The target is a putative restriction endonuclease domain-containing protein from Actinomycetes.

Target sequence: MTSLPDWMRPPRAEGWFAEDLDRLPEAPRHTELIDGALVFMMSPQRWWHGHLVTMLTVALMGQCPEGFKVGREMTVKLDSRNRPEPDLLVTDAPIDRDRTWLAAEEVTLAVEVVSPESAHRDRTVKLRKYAEAGIPHYWRIEDEDGHPVVHVYELDGPTRSYVPVGIFRGTLRRPVPFEIDLDLEQLVAGL

Starting minibinder sequence: MSDEDDPNVIRLIRGTGILDGEEINLKLVIKRDDSGEIQLVVREEDGPIWLIIYLDDPDAAVDMAYEILENLEGYEAEDEDLERRR

Co-folded model of the target and the binder:
């Protein structure tokens, strides 16, 4: 039997640091570090969530200019105590194929698709953490009776906080971080 | 505010046992946040938080807490349902 407490115990009195995630193959996939604590979900994601992330990834890849990349399943090191894994991210930094994480300054857009298990973190904690880390764009996508509702935020550099840009239903058109024109209903068509 | 006084805490499980030859005192706190999400917070009594696990309901969180304690040799546990004491 694997001893669960062994790998779950921080190696030091201060708790976990972001680099510790690189040495934790025992941790469940999608484990995050928030304020020095490991965070993971035991509930499976709904089909709607995974389908939406897939379709959004494809749509953004189809619209992004050269130099931009769309990533999934990548943790972002925000600081020594915070290393979340957004559902989707956009970067214009050079990324080597063997990378397993990104620095916050390499991330142009972080996207969270809200689930019941993540609602508080996506609406409050991550909104604050991503802004403090200097990520220019943040989208929070809610499930409103099967329809995606996109809450768009932009960084106010001086305050290191997000300013709401708008709430988008049906269509999302934005000139930043690049020219984006999404049919939100098409992302969930057939669901 | 101590966990016993926190109105969001619904269950408190304290477990002691042996891990890798060392006595460990775990405090496993089951709480409900403002959105109704269930958290299992795993920590040493006087130490850092090890992890926070999000689960569907309090019974699942209790089951997970005992699964964690079962990895300690000779564990003993005190389990207090704080929801009923309010």
């Amino acid at each position: 039997m694997t001893s669960l407490p062994d790998w779950m115990r921080p190696p030091r009195a201060e708790g976990w640091f972001a680099e510790d995630l690189d040495r934790l193959p025992e941790a469940p996939r999608h484990t995050e570090l928030i304020d020095g604590a490991l965070v993971f979900m035991m509930s499976p994601q709904r089909w709607w969530h995974g389908h939406l992330v897939t379709m959004l990834t494809v749509a953004l890849m189809g619209q992004c200019p050269e130099g931009f990349k769309v990533g999934r399943e990548m943790t972002v090191k925000l600081d020594s105590r915070n290393r979340p894994e957004p559902d989707l991210l956009v970067t214009d930094a050079p990324i080597d194929r063997d990378r397993t994480w990104l620095a916050a300054e390499e991330v142009t857009l972080a996207v969270e698709v809200v689930s019941p298990e993540s609602a508080h973190r996506d609406r409050t904690v991550k909104l604050r953490k991503y802004a403090e880390a200097g990520i220019p764009h943040y989208w929070r996508i809610e499930d409103e009776d099967g329809h995606p509702v996109v809450h768009v935020y932009e960084l106010d550099g001086p305050t290191r906080s997000y300013v709401p840009v708008g709430i988008f239903r049906g269509t999302l058109r934005r000139p930043v971080p690049f020219e984006i024109d999404l049919d939100l209903e098409q992302l969930v068509a057939g669901l | 505010m101590s966990d016993e006084d926190d109105p969001n805490v619904i269950r408190l499980i304290r477990g002691t046992g042996i891990l890798d030859g060392e006595e460990i005192n775990l405090k496993l706190v089951i709480k409900r946040d403002d959105s109704g999400e269930i958290q299992l917070v795993v920590r040493e009594e006087d130490g850092p938080i090890w992890l926070i696990i999000y689960l569907d309901d309090p019974d699942a969180a209790v089951d997970m807490a005992y699964e964690i304690l079962e990895n300690l040799e000779g564990y003993e546990a005190e389990d207090e349902d704080l929801e009923r004491r309010r």

All structures and binding effects described here are computed rather than measured, so however plausible, they remain predictions.

What does p.Asp56Asn, in a binder loop, do to the starting design?

Prediction: It is expected to weaken binding greatly. Binder Asp56 hydrogen-bonds to target Ser43 but lies near the similarly charged target Glu117. Asparagine could in principle keep the bond and remove the repulsion, yet no reliable binding arrangement emerges, leaving the loss unexplained.

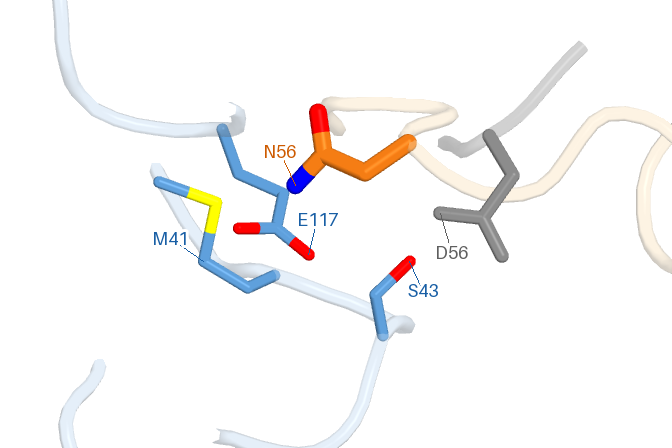
Mutation p.Asp56Asn on the earlier pose, with the old side chain gray, the new one orange, and target Met41, Ser43 and Glu117 blue. Dashes in these pictures mark polar contacts in a single prediction; the description keeps to bonds found in a majority of the models.

How does a hydrophobic replacement, p.Asp56Leu, fare?

Prediction: Computed affinity decreases sharply, and the binder's placement is uncertain. Leucine's side chain cannot hydrogen-bond to target Ser43, which may contribute. The starting design remains the current lead.

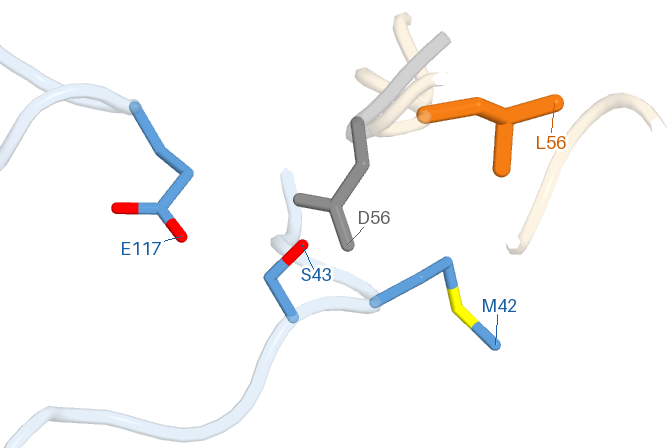
Mutation p.Asp56Leu on the earlier pose, with target Met42, Ser43 and Glu117.

What follows from p.Leu72Ile, in another binder loop?

Prediction: Modelled binding is weaker. Leu72 has no consistent partner, whereas isoleucine rests against target Leu4. Elsewhere, binder Tyr54 switches its hydrogen bond from target Arg121 to Asp122, and binder Leu51 and Asn71 lose target Met8 and Leu4, respectively. These disturbances may outweigh the gains, which include contacts with target Ala119.

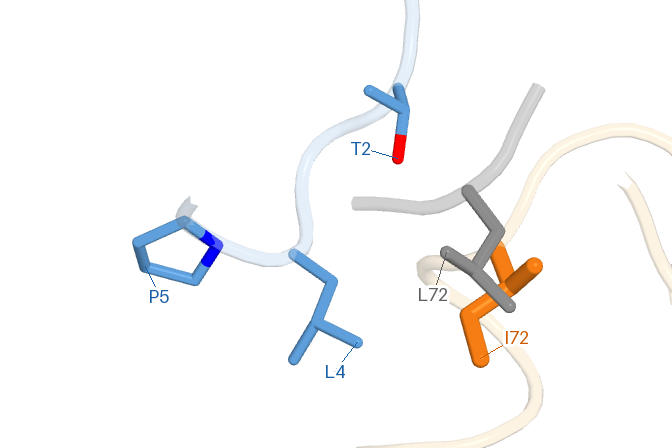
Mutation p.Leu72Ile, with target Thr2, Leu4 and Pro5.

What if p.Glu37Arg reverses a charge in the binder's third strand?

Prediction: The complex is expected to be strongly destabilized. Binder Glu37 lies against target Glu117, so a positive charge looks attractive, but the candidate has no dependable pose to show why it fares badly.

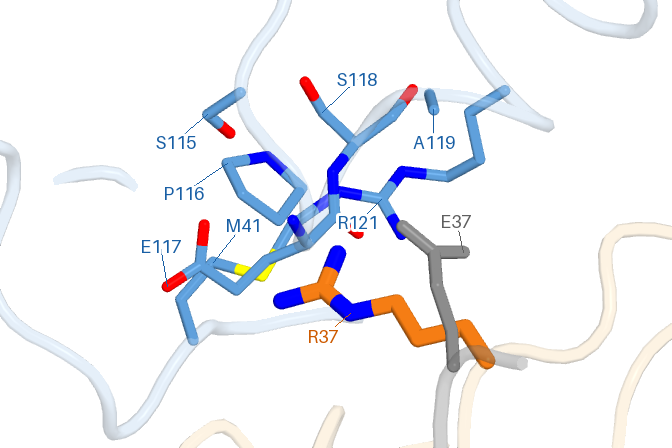
Mutation p.Glu37Arg on the earlier pose, with target Pro116, Glu117 and Arg121.

How does the binder's helix respond to p.Asn71Met?

Prediction: The mutation is modelled as damaging. Asn71 touches target Ser3, Leu4 and Pro5. Its short amide may suit this stretch better than a long nonpolar chain, though methionine's contacts cannot be established.

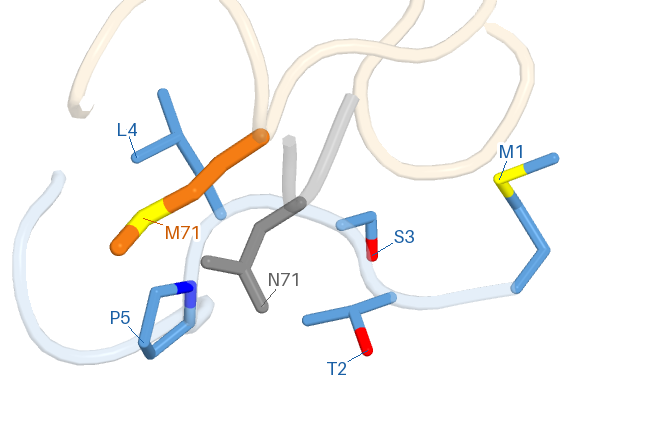
Mutation p.Asn71Met, with target Ser3, Leu4 and Pro5.

What happens when p.Glu37Gly removes a third-strand side chain?

Prediction: Computed binding is far weaker, with no trustworthy pose. Glycine offers no side chain to target Glu117 and may also loosen the binder's strand.

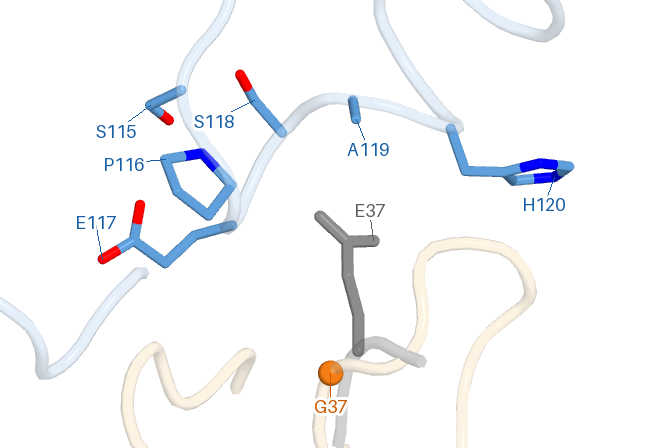
Mutation p.Glu37Gly on the earlier pose, with target Pro116, Glu117 and Ser118.

What is the effect of p.Leu19Phe, in the binder's first strand?

Prediction: Modelled affinity decreases steeply. Leu19 makes a nonpolar contact with target Pro5. A larger, rigid ring may fit poorly there, but the candidate's placement is too uncertain to confirm this.

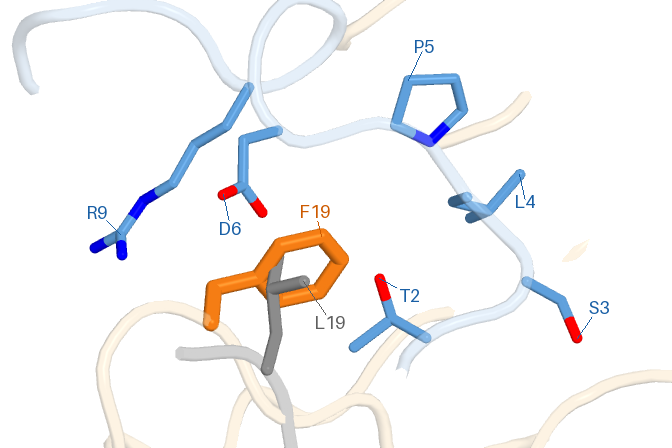
Mutation p.Leu19Phe, with target Pro5, Asp6 and Arg9.

Does the third strand accommodate p.Glu37Thr?

Prediction: The mutation is expected to be highly damaging, and the binding arrangement is unresolved. Threonine generally suits strands, so strand preference alone seems insufficient. Taken with arginine and glycine, it suggests that something particular to glutamate matters beside target Glu117.

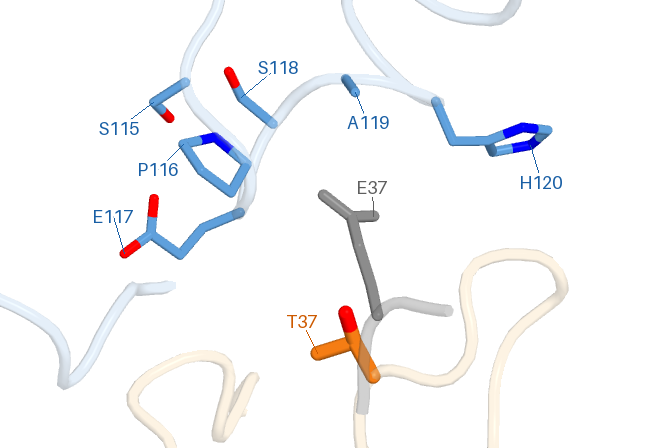
Mutation p.Glu37Thr on the earlier pose, with target Pro116, Glu117 and Ala119.

What does an aromatic loop residue, introduced by p.Asp56Trp, do?

Prediction: It is computed to destabilize the complex severely, leaving no credible pose. Amide, aliphatic and aromatic replacements all fare similarly, suggesting that aspartate's small carboxylate, bonded to target Ser43, is worth keeping despite the nearby negative charge.

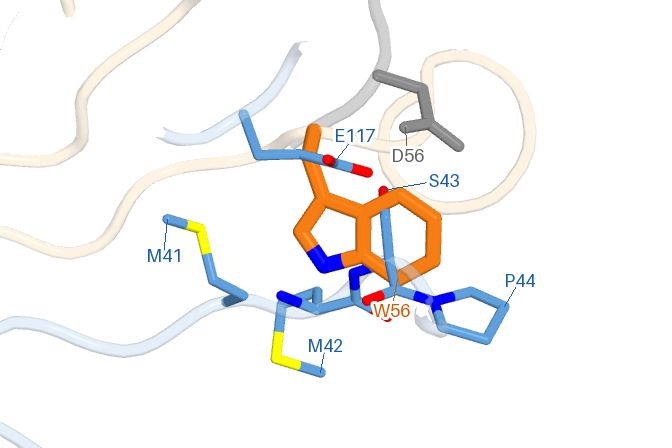
Mutation p.Asp56Trp on the earlier pose, with target Ser43, Pro44 and Glu117.

How does p.Ile53Trp, in the binder's fourth strand, compare with the current lead?

Prediction: Expected binding is weaker. Ile53 sits against target Phe40 and Met42, between binder residues that pair with the target's backbone. Tryptophan may be too bulky here, although its own contacts are uncertain.

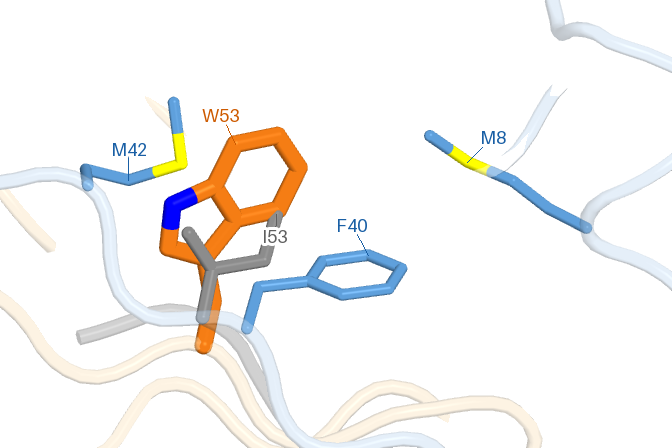
Mutation p.Ile53Trp, with target Met8, Phe40 and Met42.

What if p.Glu22Asp shortens an acidic side chain in the second strand?

Prediction: Computed affinity decreases greatly, and the binder cannot be placed reliably. Binder Glu22 forms a salt bridge with target Arg9. Aspartate keeps the charge but is one carbon shorter, so reach may matter.

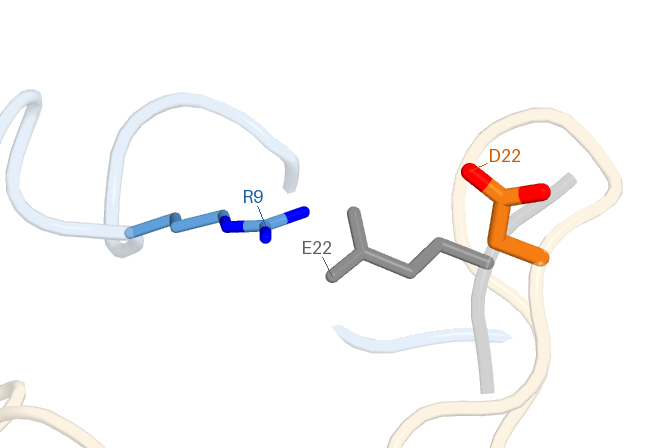
Mutation p.Glu22Asp, with target Arg9.

What comes of p.Trp50Leu, in the fourth strand?

Prediction: It is expected to strengthen binding, and this candidate becomes the current lead. Trp50 covers target Pro5, Met8, Arg9 and Pro10. Leucine keeps only Pro10 among these, retains the backbone hydrogen bond to target Trp16, and adds backbone pairing with target Leu38. Binder Asp20 also no longer sits near the like charge of target Asp6. Better strand pairing and less repulsion may compensate for the lost packing.

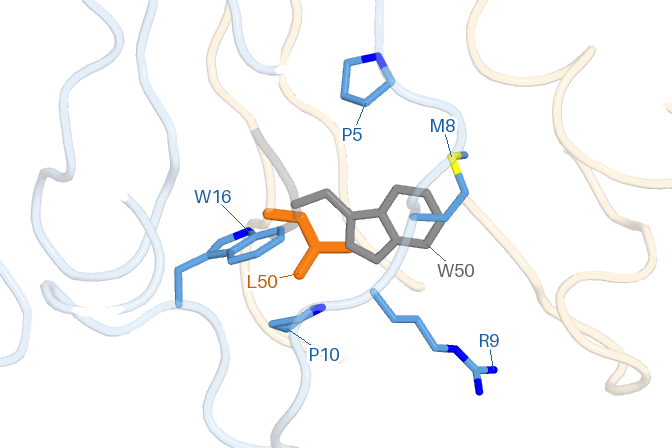
Mutation p.Trp50Leu, with target Pro5, Met8, Arg9, Pro10 and Trp16.

With Leu50 in place, what does p.Met64Tyr do in the helix?

Prediction: Modelled affinity increases, and Tyr64 joins Leu50 in the current lead. Both methionine and tyrosine contact target Met42. An aromatic ring may fit that sulfur-containing side chain more snugly, but the unchanged partner does not itself explain the gain.

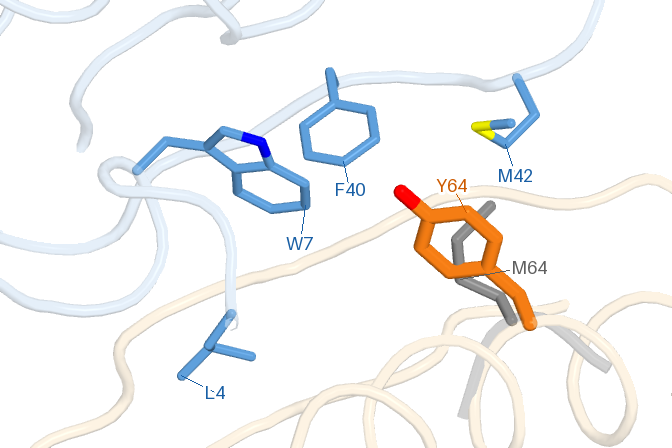
Mutation p.Met64Tyr, with target Leu4, Trp7, Phe40 and Met42.

How does p.Tyr54Ala, in the fourth strand, affect the complex?

Prediction: Computed binding is much weaker. Alanine preserves backbone pairing with target Phe40 and Met42 and still touches target Met41 and Glu117. However, tyrosine's contact with target Val39 and hydrogen bond to target Arg121 disappear, and binder Leu51 loses target Trp7. Backbone pairing apparently needs support from the ring and its hydroxyl.

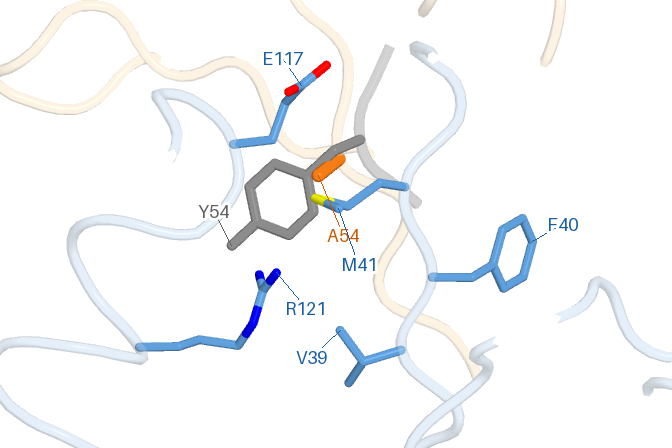
Mutation p.Tyr54Ala, with target Val39, Met41, Glu117 and Arg121.

What about p.Ile53Val, next door?

Prediction: It is expected to be tolerated, with binding about unchanged, and is not carried forward. Valine still meets target Phe40 and Met42, while binder Tyr54 gains packing against target Arg121. Given the tryptophan result, a compact branched side chain seems to suit this position.

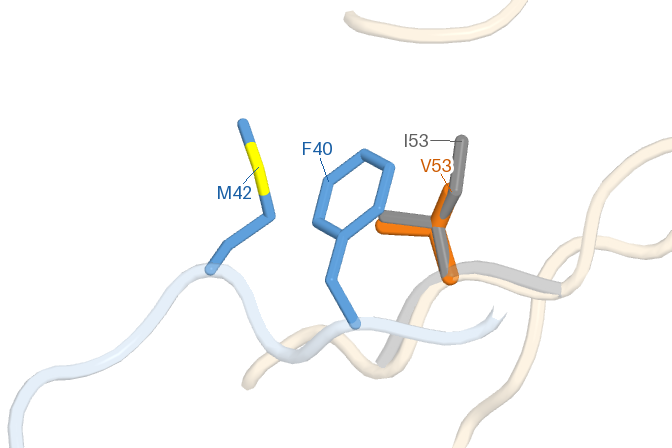
Mutation p.Ile53Val, with target Phe40 and Met42.

What does p.Ile24Leu do in the second strand?

Prediction: Modelled affinity is essentially the same, so the current lead stays. Ile24 has no persistent target contact, and leucine only grazes target Met8. A new contact between binder Glu67 and target Met1 brings no evident benefit.

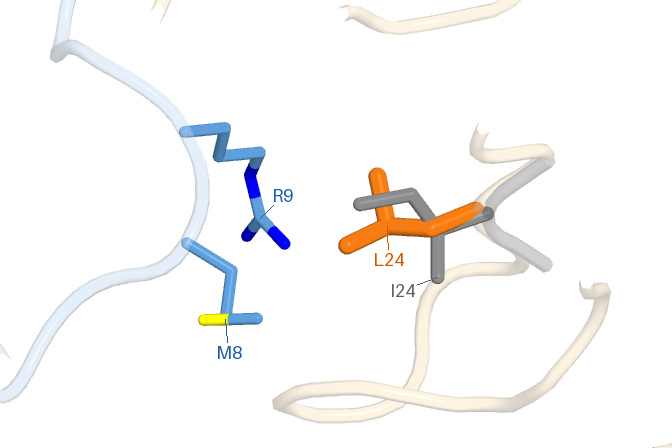
Mutation p.Ile24Leu, with target Met8 and Arg9.

How does p.Ile68Phe, in the helix, turn out?

Prediction: It is computed to destabilize the complex. Ile68 rests on target Met8, whereas phenylalanine meets target Leu4 and Pro10 and the binder shifts. New contacts form, including with target Ala13 and Trp16, but binder Leu51, Ile52 and Tyr54 lose target Trp7, Ala37 and Val39, respectively. The extra bulk may disturb the fourth strand's fit.

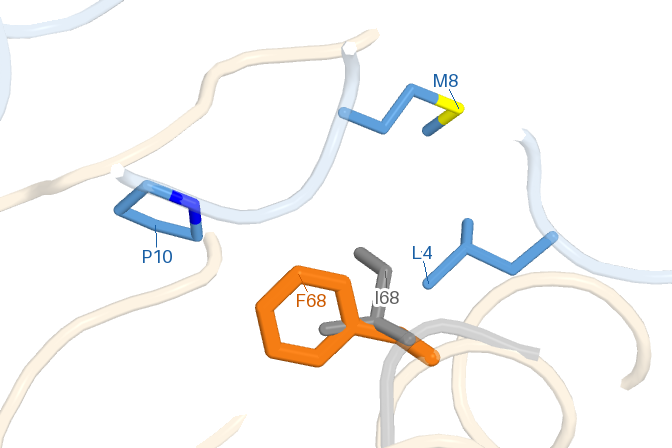
Mutation p.Ile68Phe, with the old binder laid onto the new pose beside target Leu4, Met8 and Pro10.

What happens if p.Leu50Trp restores the original fourth-strand residue alongside Tyr64?

Prediction: The reversal is expected to be advantageous, and it enters the current lead. Tryptophan regains target Met8 and Arg9 while keeping Pro10, the bond to Trp16 and the backbone pairing with Leu38. Binder Glu44 gains a salt bridge to target Arg9, and binder Pro48 meets target Ala13 and Gly15, although binder Leu51 loses target Trp7. The preference at position 50 thus seems to depend on position 64: with tyrosine there, broad packing and strand pairing can coexist.

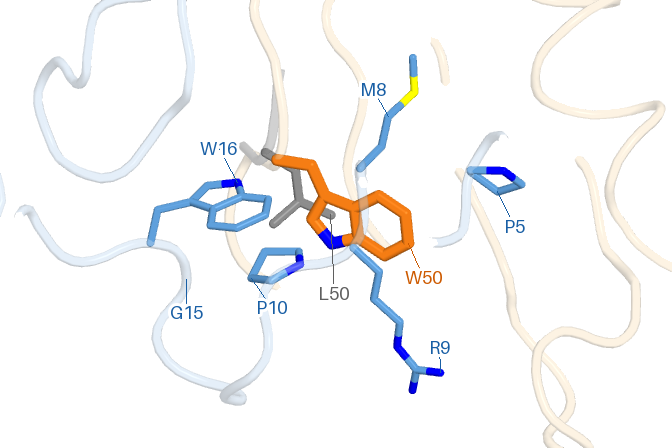
Mutation p.Leu50Trp, with target Met8, Arg9, Pro10, Gly15 and Trp16.

This candidate is the best overall: MSDEDDPNVIRLIRGTGILDGEEINLKLVIKRDDSGEIQLVVREEDGPIWLIIYLDDPDAAVDYAYEILENLEGYEAEDEDLERRR

It differs from the start only by p.Met64Tyr, yet its predicted binding is far stronger, and its interface is modelled with confidence.

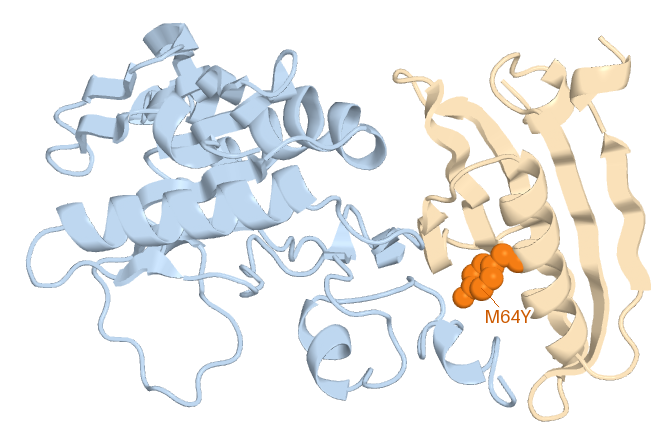
The final complex, with the target pale blue, the binder pale orange and the p.Met64Tyr side chain as orange spheres.

The predictions favor a binder strand whose positions 50, 52 and 54 pair with the backbone of target Leu38, Phe40 and Met42. Along it, position 53 suits isoleucine or valine, and Tyr54 supplies a ring for target Val39 and a hydrogen bond to target Arg121. In the binder's helix, Tyr64 is favored against target Met8 and Met42, and in its presence binder Trp50 is preferred over leucine against target Met8, Arg9 and Pro10.

Around this core, the predictions favor keeping binder Glu22 for target Arg9, Asp56 for target Ser43, Glu37 beside target Pro116 and Glu117, and Asn71 for a hydrogen bond to the backbone of target Leu4. They argue against bulky aromatics at binder positions 19, 53 and 68, trimming Tyr54 or Glu22, swapping Leu72 for isoleucine, and replacing Glu37 or Asp56 merely because a like charge lies nearby.